Client: The target is an Lrp/AsnC family transcriptional regulator from Eubacteriales: MIGDKERILKLIERDVHATPEEIAVMIGKDKAYVQEILDECVQNQTILGQKTIIDWEKTERELVSAIIELKVTPQRGSGFDRISERIYQYDEISSVYLVSGGFDIAVIVEGKTVKEVALFVAEKLAPMDEVISTATHFILKKYKAEGVILNNKMEDDREVITL

The starting design is a 76-residue minibinder: SNLTIDEQMAALKAEFADIFESFGKILARLQRKLAAAGGKNHKYWKNQVQFQKDLMASFLELYNLRMGELKVKKAQ

Structure prediction before any mutation:
């Protein structure tokens, strides 16, 4: 059964502007109780922060993205955790996932230019001793990310999205 | 933008030429390491050379796709 913490977290995940007052009304609890749970979740890092999702294609700034498949040799005692930690320290890395299937780690690399991404992969990722193989897939267009639709091209200024 | 399609194509070509120059230097270094490698390091450097070749192929594909997009725009 989902408890009050999980209900509160689900509500703020969907609406970052939801106030403790609004959440308390929605779940039938005191504002002070909701605030205490939220404060505890921030303090213990259950809530990590917020991120604005921007469609950079609608701006003049370039953002170059690539998905990197890594096959790696797992480390004795740490499995994939130690290599993943070394990878995610780089600012160019926006995501690192341990995955099932034909490769081990999925990495999202982002940079301001194609050259920045190119040199990062060639000089930082590929030479890691644990890396058995790599495959690079440039993201040519982002249609949806983090549950948000991107690059919504409209021919009509009255377009309405209905489900 | 203020750039013509021809200017955008020239800028794209120059950007990727710079990238492939850098990749060529990396590949040459890796090939020298492979040629000098003996015994247990030979497979590692062979894999590194192949990774660099695969990366270069991926970037060539990206160049061709971006240049192709500009050519379509120019034809319109």
């Amino acid at each position: 059964m989902i408890g009050d913490k999980e209900r509160i977290l689900k509500l703020i995940e969907r609406d970052v502007h939801a106030t403790p007052e609004e959440i308390a009304v929605m779940i039938g609890k005191d504002k002070a109780y909701v605030q205490e749970i939220l404060d505890e979740c921030v303090q213990n890092q259950t809530i990590l922060g917020q991120k604005t999702i921007i469609d950079w294609e609608k701006t003049e700034r370039e953002l170059v993205s690539a998905i990197i498949e890594l096959k790696v040799t797992p480390q004795r005692g740490s499995g994939f955790d130690r290599i993943s930690e070394r990878i995610y320290q780089y600012d160019e890395i926006s995501s690192v996932y341990l995955v099932s299937g034909g490769f081990d780690i999925a990495v999202i690399v982002e940079g301001k230019t194609v050259k920045e991404v190119a040199l990062f992969v060639a000089e930082k990722l590929a030479p890691m001793d644990e890396v058995i193989s790599t495959a690079t897939h440039f993201i040519l267009k982002k249609y949806k990310a983090e549950g948000v639709i991107l690059n919504n091209k409209m021919e009509d200024d009255r377009e309405v999205i209905t489900l | 933008s203020n750039l013509t399609i021809d200017e955008q194509m020239a800028a794209l070509k120059a950007e990727f030429a710079d990238i492939f120059e850098s990749f060529g230097k990396i590949l040459a270094r890796l090939q020298r390491k492979l040629a000098a490698a003996g015994g247990k390091n030979h497979k590692y450097w062979k894999n590194q050379v192949q990774f660099q070749k695969d990366l270069m192929a991926s970037f060539l594909e990206l160049y061709n796709l971006r240049m192709g997009e500009l050519k379509v725009k120019k034809a319109q």

Where do they meet?

Consultant: Two binder helices cover a largely hydrophobic patch. Helix 1 lies against the target helix bearing Val114, Lys115 and Ala118. Helix 2 also reaches the target's loop around Ala126 and its strand from Ile132 to Phe138. These structures, and every verdict on binding, are computed rather than measured.

Client: Does p.Phe51Glu in the binder help or hurt?

Consultant: It is predicted to hurt. Phe51, on helix 2, rests against target Ile132 and Ser133, and with glutamate no reliable binding pose emerges. Taking a charge out of water to cover this strand is probably costly.

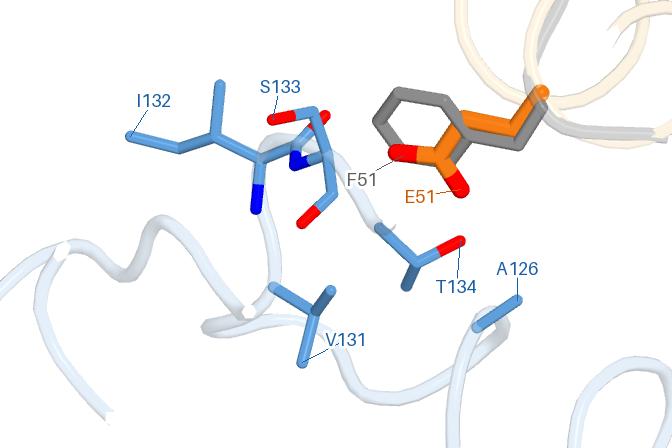
The p.Phe51Glu site, with the old side chain in gray, the new one in orange, and target residues including Ile132 and Ser133 in blue. Here and below, any dashes link polar atoms that lie close in one sampled model; the text goes by what most predictions agree on, which may be fewer bonds.

Client: Does p.Phe51Asp weaken the interaction?

Consultant: Yes, the modelled interaction weakens, and again the binder cannot be placed with confidence. Aspartate has glutamate's charge on a shorter side chain, so the pair suggests that this spot prefers a nonpolar residue.

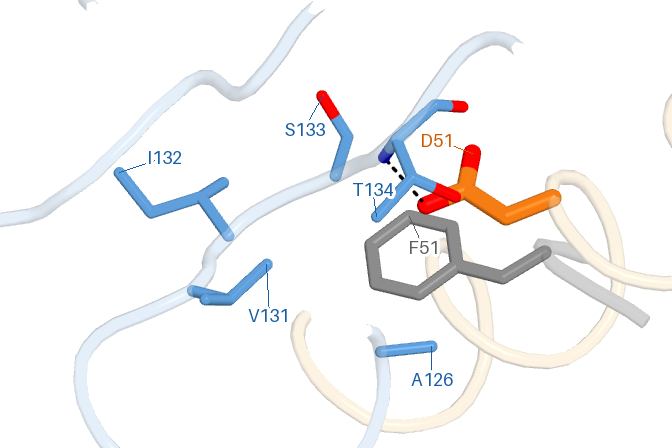
Mutation p.Phe51Asp beside target Val131, Ile132 and Ser133.

Client: How would you characterise the impact of p.Arg66Val on the bound state?

Consultant: The computed bound state is greatly destabilised, and its geometry becomes uncertain. Arg66, on helix 2, only grazes target Glu62, Val64 and Val114, too little to explain the loss. Longer-range attraction to Glu62 may matter, as may valine's poor fit in helices.

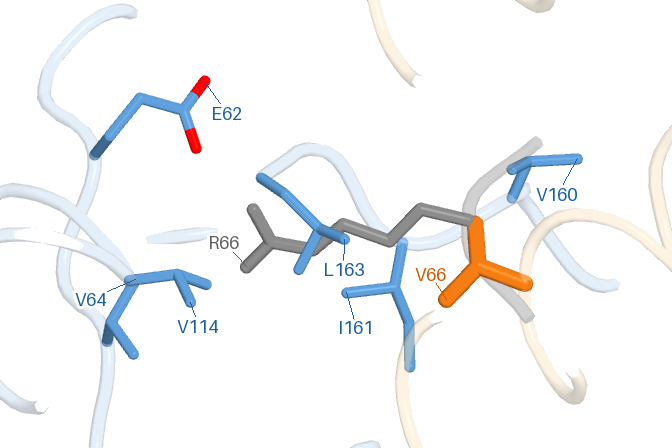
Mutation p.Arg66Val with target Glu62, Val64 and Val114.

Client: Does p.Gln48Lys strengthen binding?

Consultant: Yes, predicted binding strengthens, and this mutant becomes the running best. Gln48, on helix 2, hydrogen-bonds to the backbone of target Ala126. Lysine keeps that bond and adds the backbones of Met128 and Val131, plausibly because its ammonium group suits a cluster of carbonyl oxygens. Binder Tyr44 switches its hydrogen bond from the target's Pro127 backbone to Asp129, while binder Phe23 and Phe59 pick up target Ala122 and Val117, respectively.

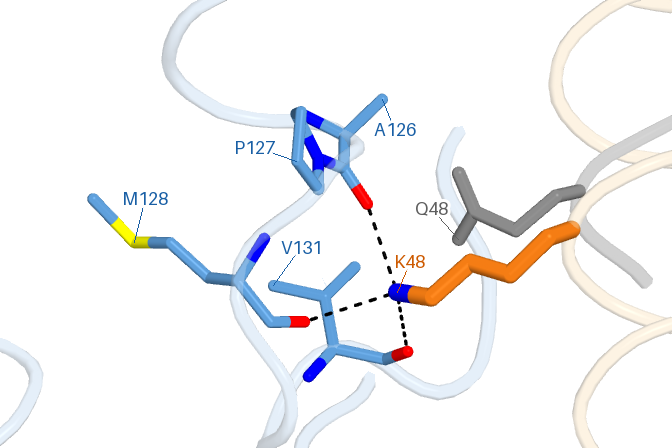
Mutation p.Gln48Lys with target Ala126, Pro127, Met128 and Val131.

Client: Say whether p.Leu62Val raises binding.

Consultant: It doesn't; computed binding drops sharply. Leu62, on helix 2, nestles against target Val114 and Phe138, whereas the valine mutant has no dependable pose. Valine is also hydrophobic, but it is shorter and branches next to the backbone, so it probably cannot span the same gap.

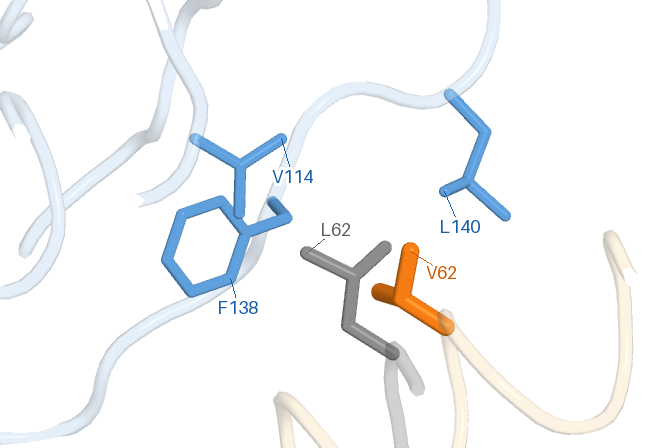
Mutation p.Leu62Val among target Val114, Phe138 and Leu140.

Client: Imagine a binder that differs from the running best only by p.His42Arg. How would its affinity compare?

Consultant: Expected affinity is roughly unchanged, so His42 stays. Neither residue at this helix 2 position holds a lasting contact with the target, which likely explains the tolerance. Binder Phe51 shifts from target Ile132 and Ser133 to Val121, Ala126 and Thr134, with no evident net benefit.

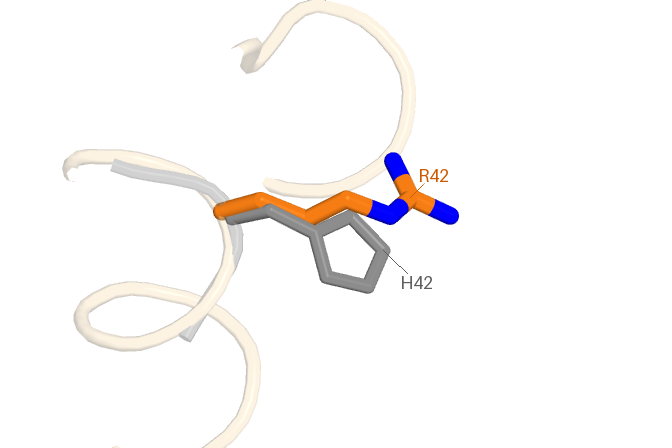
Mutation p.His42Arg, with no target residue near enough to draw.

Client: Does p.Leu55Met help or hurt?

Consultant: It hurts predicted binding. Both side chains reach from helix 2 to target Val121 and Ala122. The mutant even adds a hydrogen bond from binder Glu15 to the target's Val114 backbone, and contact between binder Phe51 and target Ala126. The contacts don't explain the loss; perhaps flexible methionine costs more to hold still.

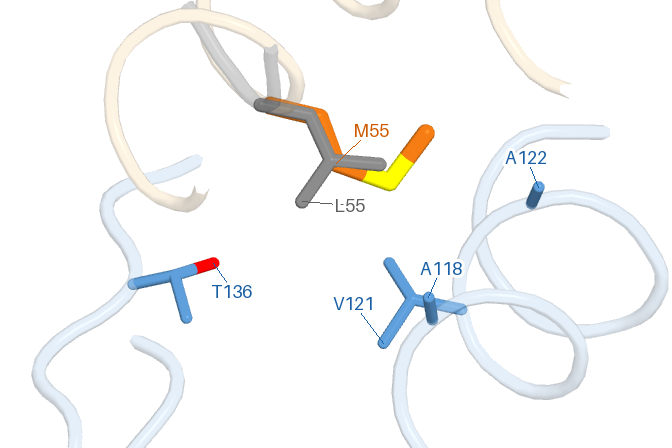
Mutation p.Leu55Met beside target Val121 and Ala122.

Client: Does p.Glu15Thr weaken the interaction?

Consultant: Yes, it is predicted to. Glu15, on helix 1, brushes target Thr113, Val114 and Lys115. Threonine makes no persistent contact, although binder Ile19 gains target Ala118. Glutamate may offer a loose attraction to Lys115, or simply support the helix better.

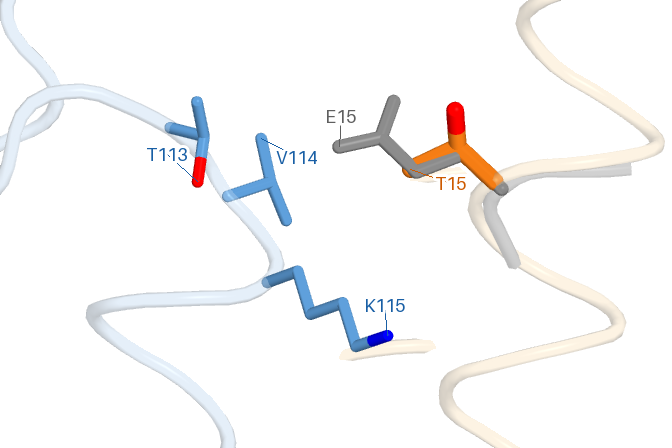
Mutation p.Glu15Thr near target Thr113, Val114 and Lys115.

Client: What does p.Lys48Leu do to the bound state?

Consultant: The modelled bound state is destabilised. Leucine leans on target Pro127, but its side chain cannot make lysine's hydrogen bonds to the backbone of Ala126, Met128 and Val131. Binder Tyr44 regains the target's Pro127 backbone, and binder Phe59 loses target Val117. This loop appears to reward a hydrogen-bond donor over hydrophobic cover.

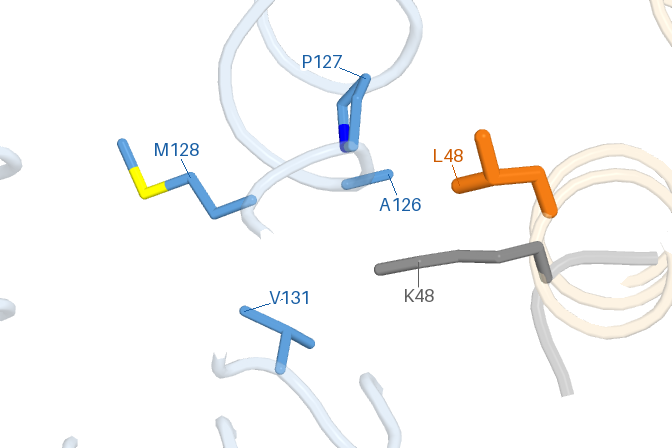
Mutation p.Lys48Leu with target Ala126, Pro127, Met128 and Val131.

Client: Does p.Ile19Ser strengthen binding?

Consultant: No, predicted binding gets much weaker. Ile19 seats helix 1 against target Val114 and Lys115, and with serine no convincing arrangement of the complex remains. A small polar side chain presumably leaves the valine and the lysine's hydrocarbon stem uncovered.

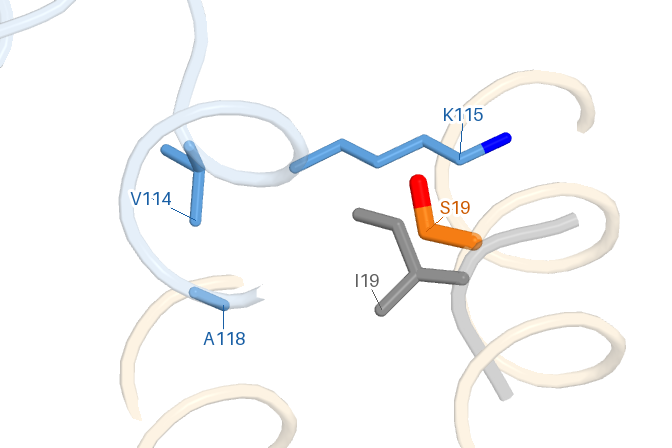
Mutation p.Ile19Ser beside target Val114, Lys115 and Ala118.

Client: Tell me whether p.Asp18Pro raises binding.

Consultant: It doesn't; it lowers computed binding. Asp18, on helix 1, lies against target Lys115 and forms a salt bridge with it. Proline loses both interactions, though binder Ile19 gains target Ala118. Proline also lacks the amide hydrogen that a helix uses, so lost charge and helix distortion may both contribute.

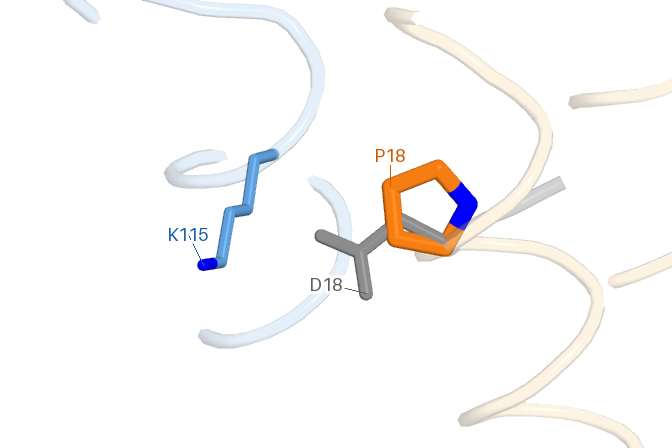
Mutation p.Asp18Pro opposite target Lys115.

Client: Suppose the only change to the running best is p.Phe23Leu. How would affinity compare?

Consultant: Predicted affinity is higher, and Leu23 joins Lys48 in the running best. Phe23, on helix 1, contacts target Ala118 and Ala122, while leucine keeps only Ala118. The contacts alone don't explain the gain, but a smaller hydrophobic side chain may let the helices settle together more comfortably.

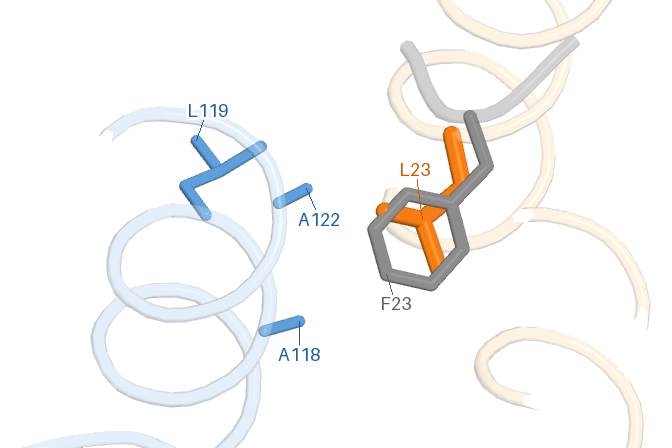
Mutation p.Phe23Leu with target Ala118, Leu119 and Ala122.

Client: Does p.Phe16Asn help or hurt?

Consultant: It hurts, according to the prediction. Phe16, on helix 1, covers target Val114, and asparagine has no stable hold on the target. Its small polar amide is probably a poor substitute for a ring against that hydrophobic side chain.

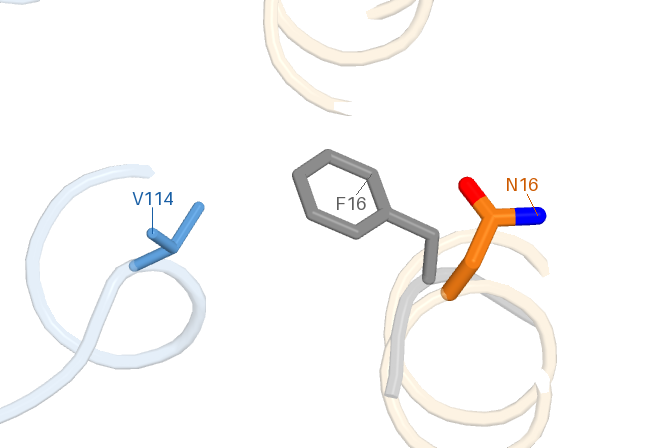
Mutation p.Phe16Asn next to target Val114.

Client: Does p.Phe51Met weaken the interaction?

Consultant: No, the modelled interaction tightens, and Met51 is carried forward. In the running best before this mutation, Phe51 only skims target Ala126 and Thr134, whereas methionine settles onto Ile132 and Ser133. Unlike the acidic replacements it stays nonpolar, and it can probably bend to follow the strand better than a rigid ring.

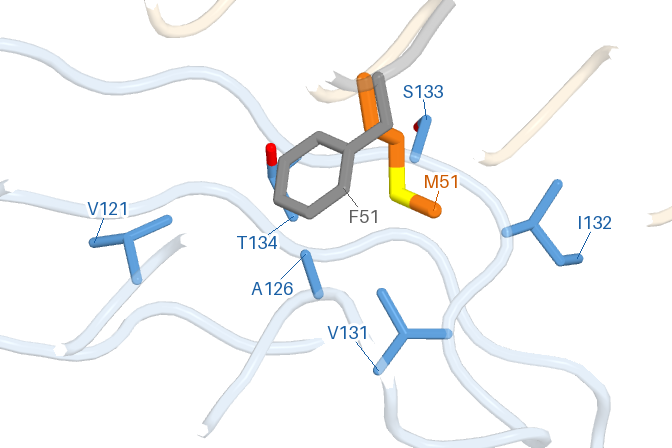
Mutation p.Phe51Met with target Ala126, Ile132, Ser133 and Thr134.

Client: How would you characterise the effect of p.Leu23Trp on the bound state?

Consultant: The predicted bound state is strongly destabilised. Tryptophan keeps leucine's contact with target Ala118 and adds Ala122, but binder Asp18 loses its packing against target Lys115, and binder Leu65 parts from target Leu140. The bulky ring may wedge the partners apart, which would fit leucine also outranking phenylalanine here.

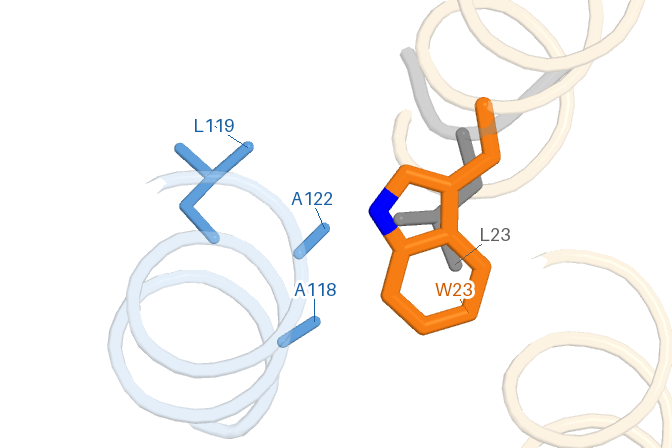
Mutation p.Leu23Trp with target Ala118, Leu119 and Ala122.

Client: Does p.Phe59Val strengthen binding?

Consultant: Yes, computed binding strengthens, and Val59 enters the running best. Phe59, on helix 2, touches target Val114, Ala118 and Phe138. Valine retains only Phe138, while binder Leu55 now reaches target Ala118. Removing the ring may relieve crowding and let its neighbour move in.

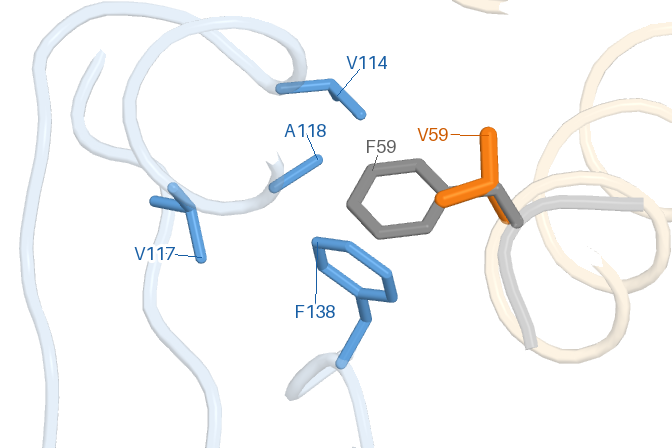
Mutation p.Phe59Val among target Val114, Val117, Ala118 and Phe138.

Client: Which design ranks best overall?

Consultant: The one carrying p.Phe23Leu+p.Gln48Lys+p.Phe51Met+p.Phe59Val, which is predicted to bind far better than the start and has a confidently modelled interface. Its sequence is: SNLTIDEQMAALKAEFADIFESLGKILARLQRKLAAAGGKNHKYWKNKVQMQKDLMASVLELYNLRMGELKVKKAQ

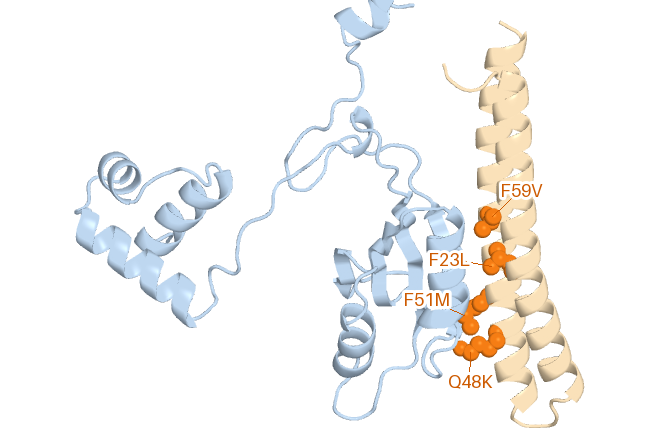
The whole final complex, with the target in pale blue, the binder in pale orange and the side chains that differ from the start as orange spheres.

Client: What does this target want from a binder?

Consultant: The predictions favor a closely fitted hydrophobic core. Binder Phe16, Ile19 and Leu62 surround target Val114, with Leu62 also meeting Phe138, and each does better than its smaller replacement. Near target Ala118, moderate size is preferred, with leucine at binder position 23 and valine at 59. Flexible, nonpolar methionine suits position 51 along the target strand, yet leucine beats it at 55, against target Val121 and Ala122.

Around that core, they favor matched polar partners: binder Lys48 donating hydrogen bonds to the target's loop backbone, and binder Asp18 pairing with target Lys115. Binder Glu15 and especially Arg66 are worth keeping despite their sparse contacts. In the final model, binder Tyr44 bonds to target Asp129, binder Ser58 bonds to the target's Thr136 backbone, and binder Leu65 covers target Leu140, though no mutant tests these positions.

In the binder, the predictions argue against acids at 51, small polar residues at 16 or 19, proline at 18, leucine at 48, valine at 62 or 66, and anything as bulky as tryptophan at 23.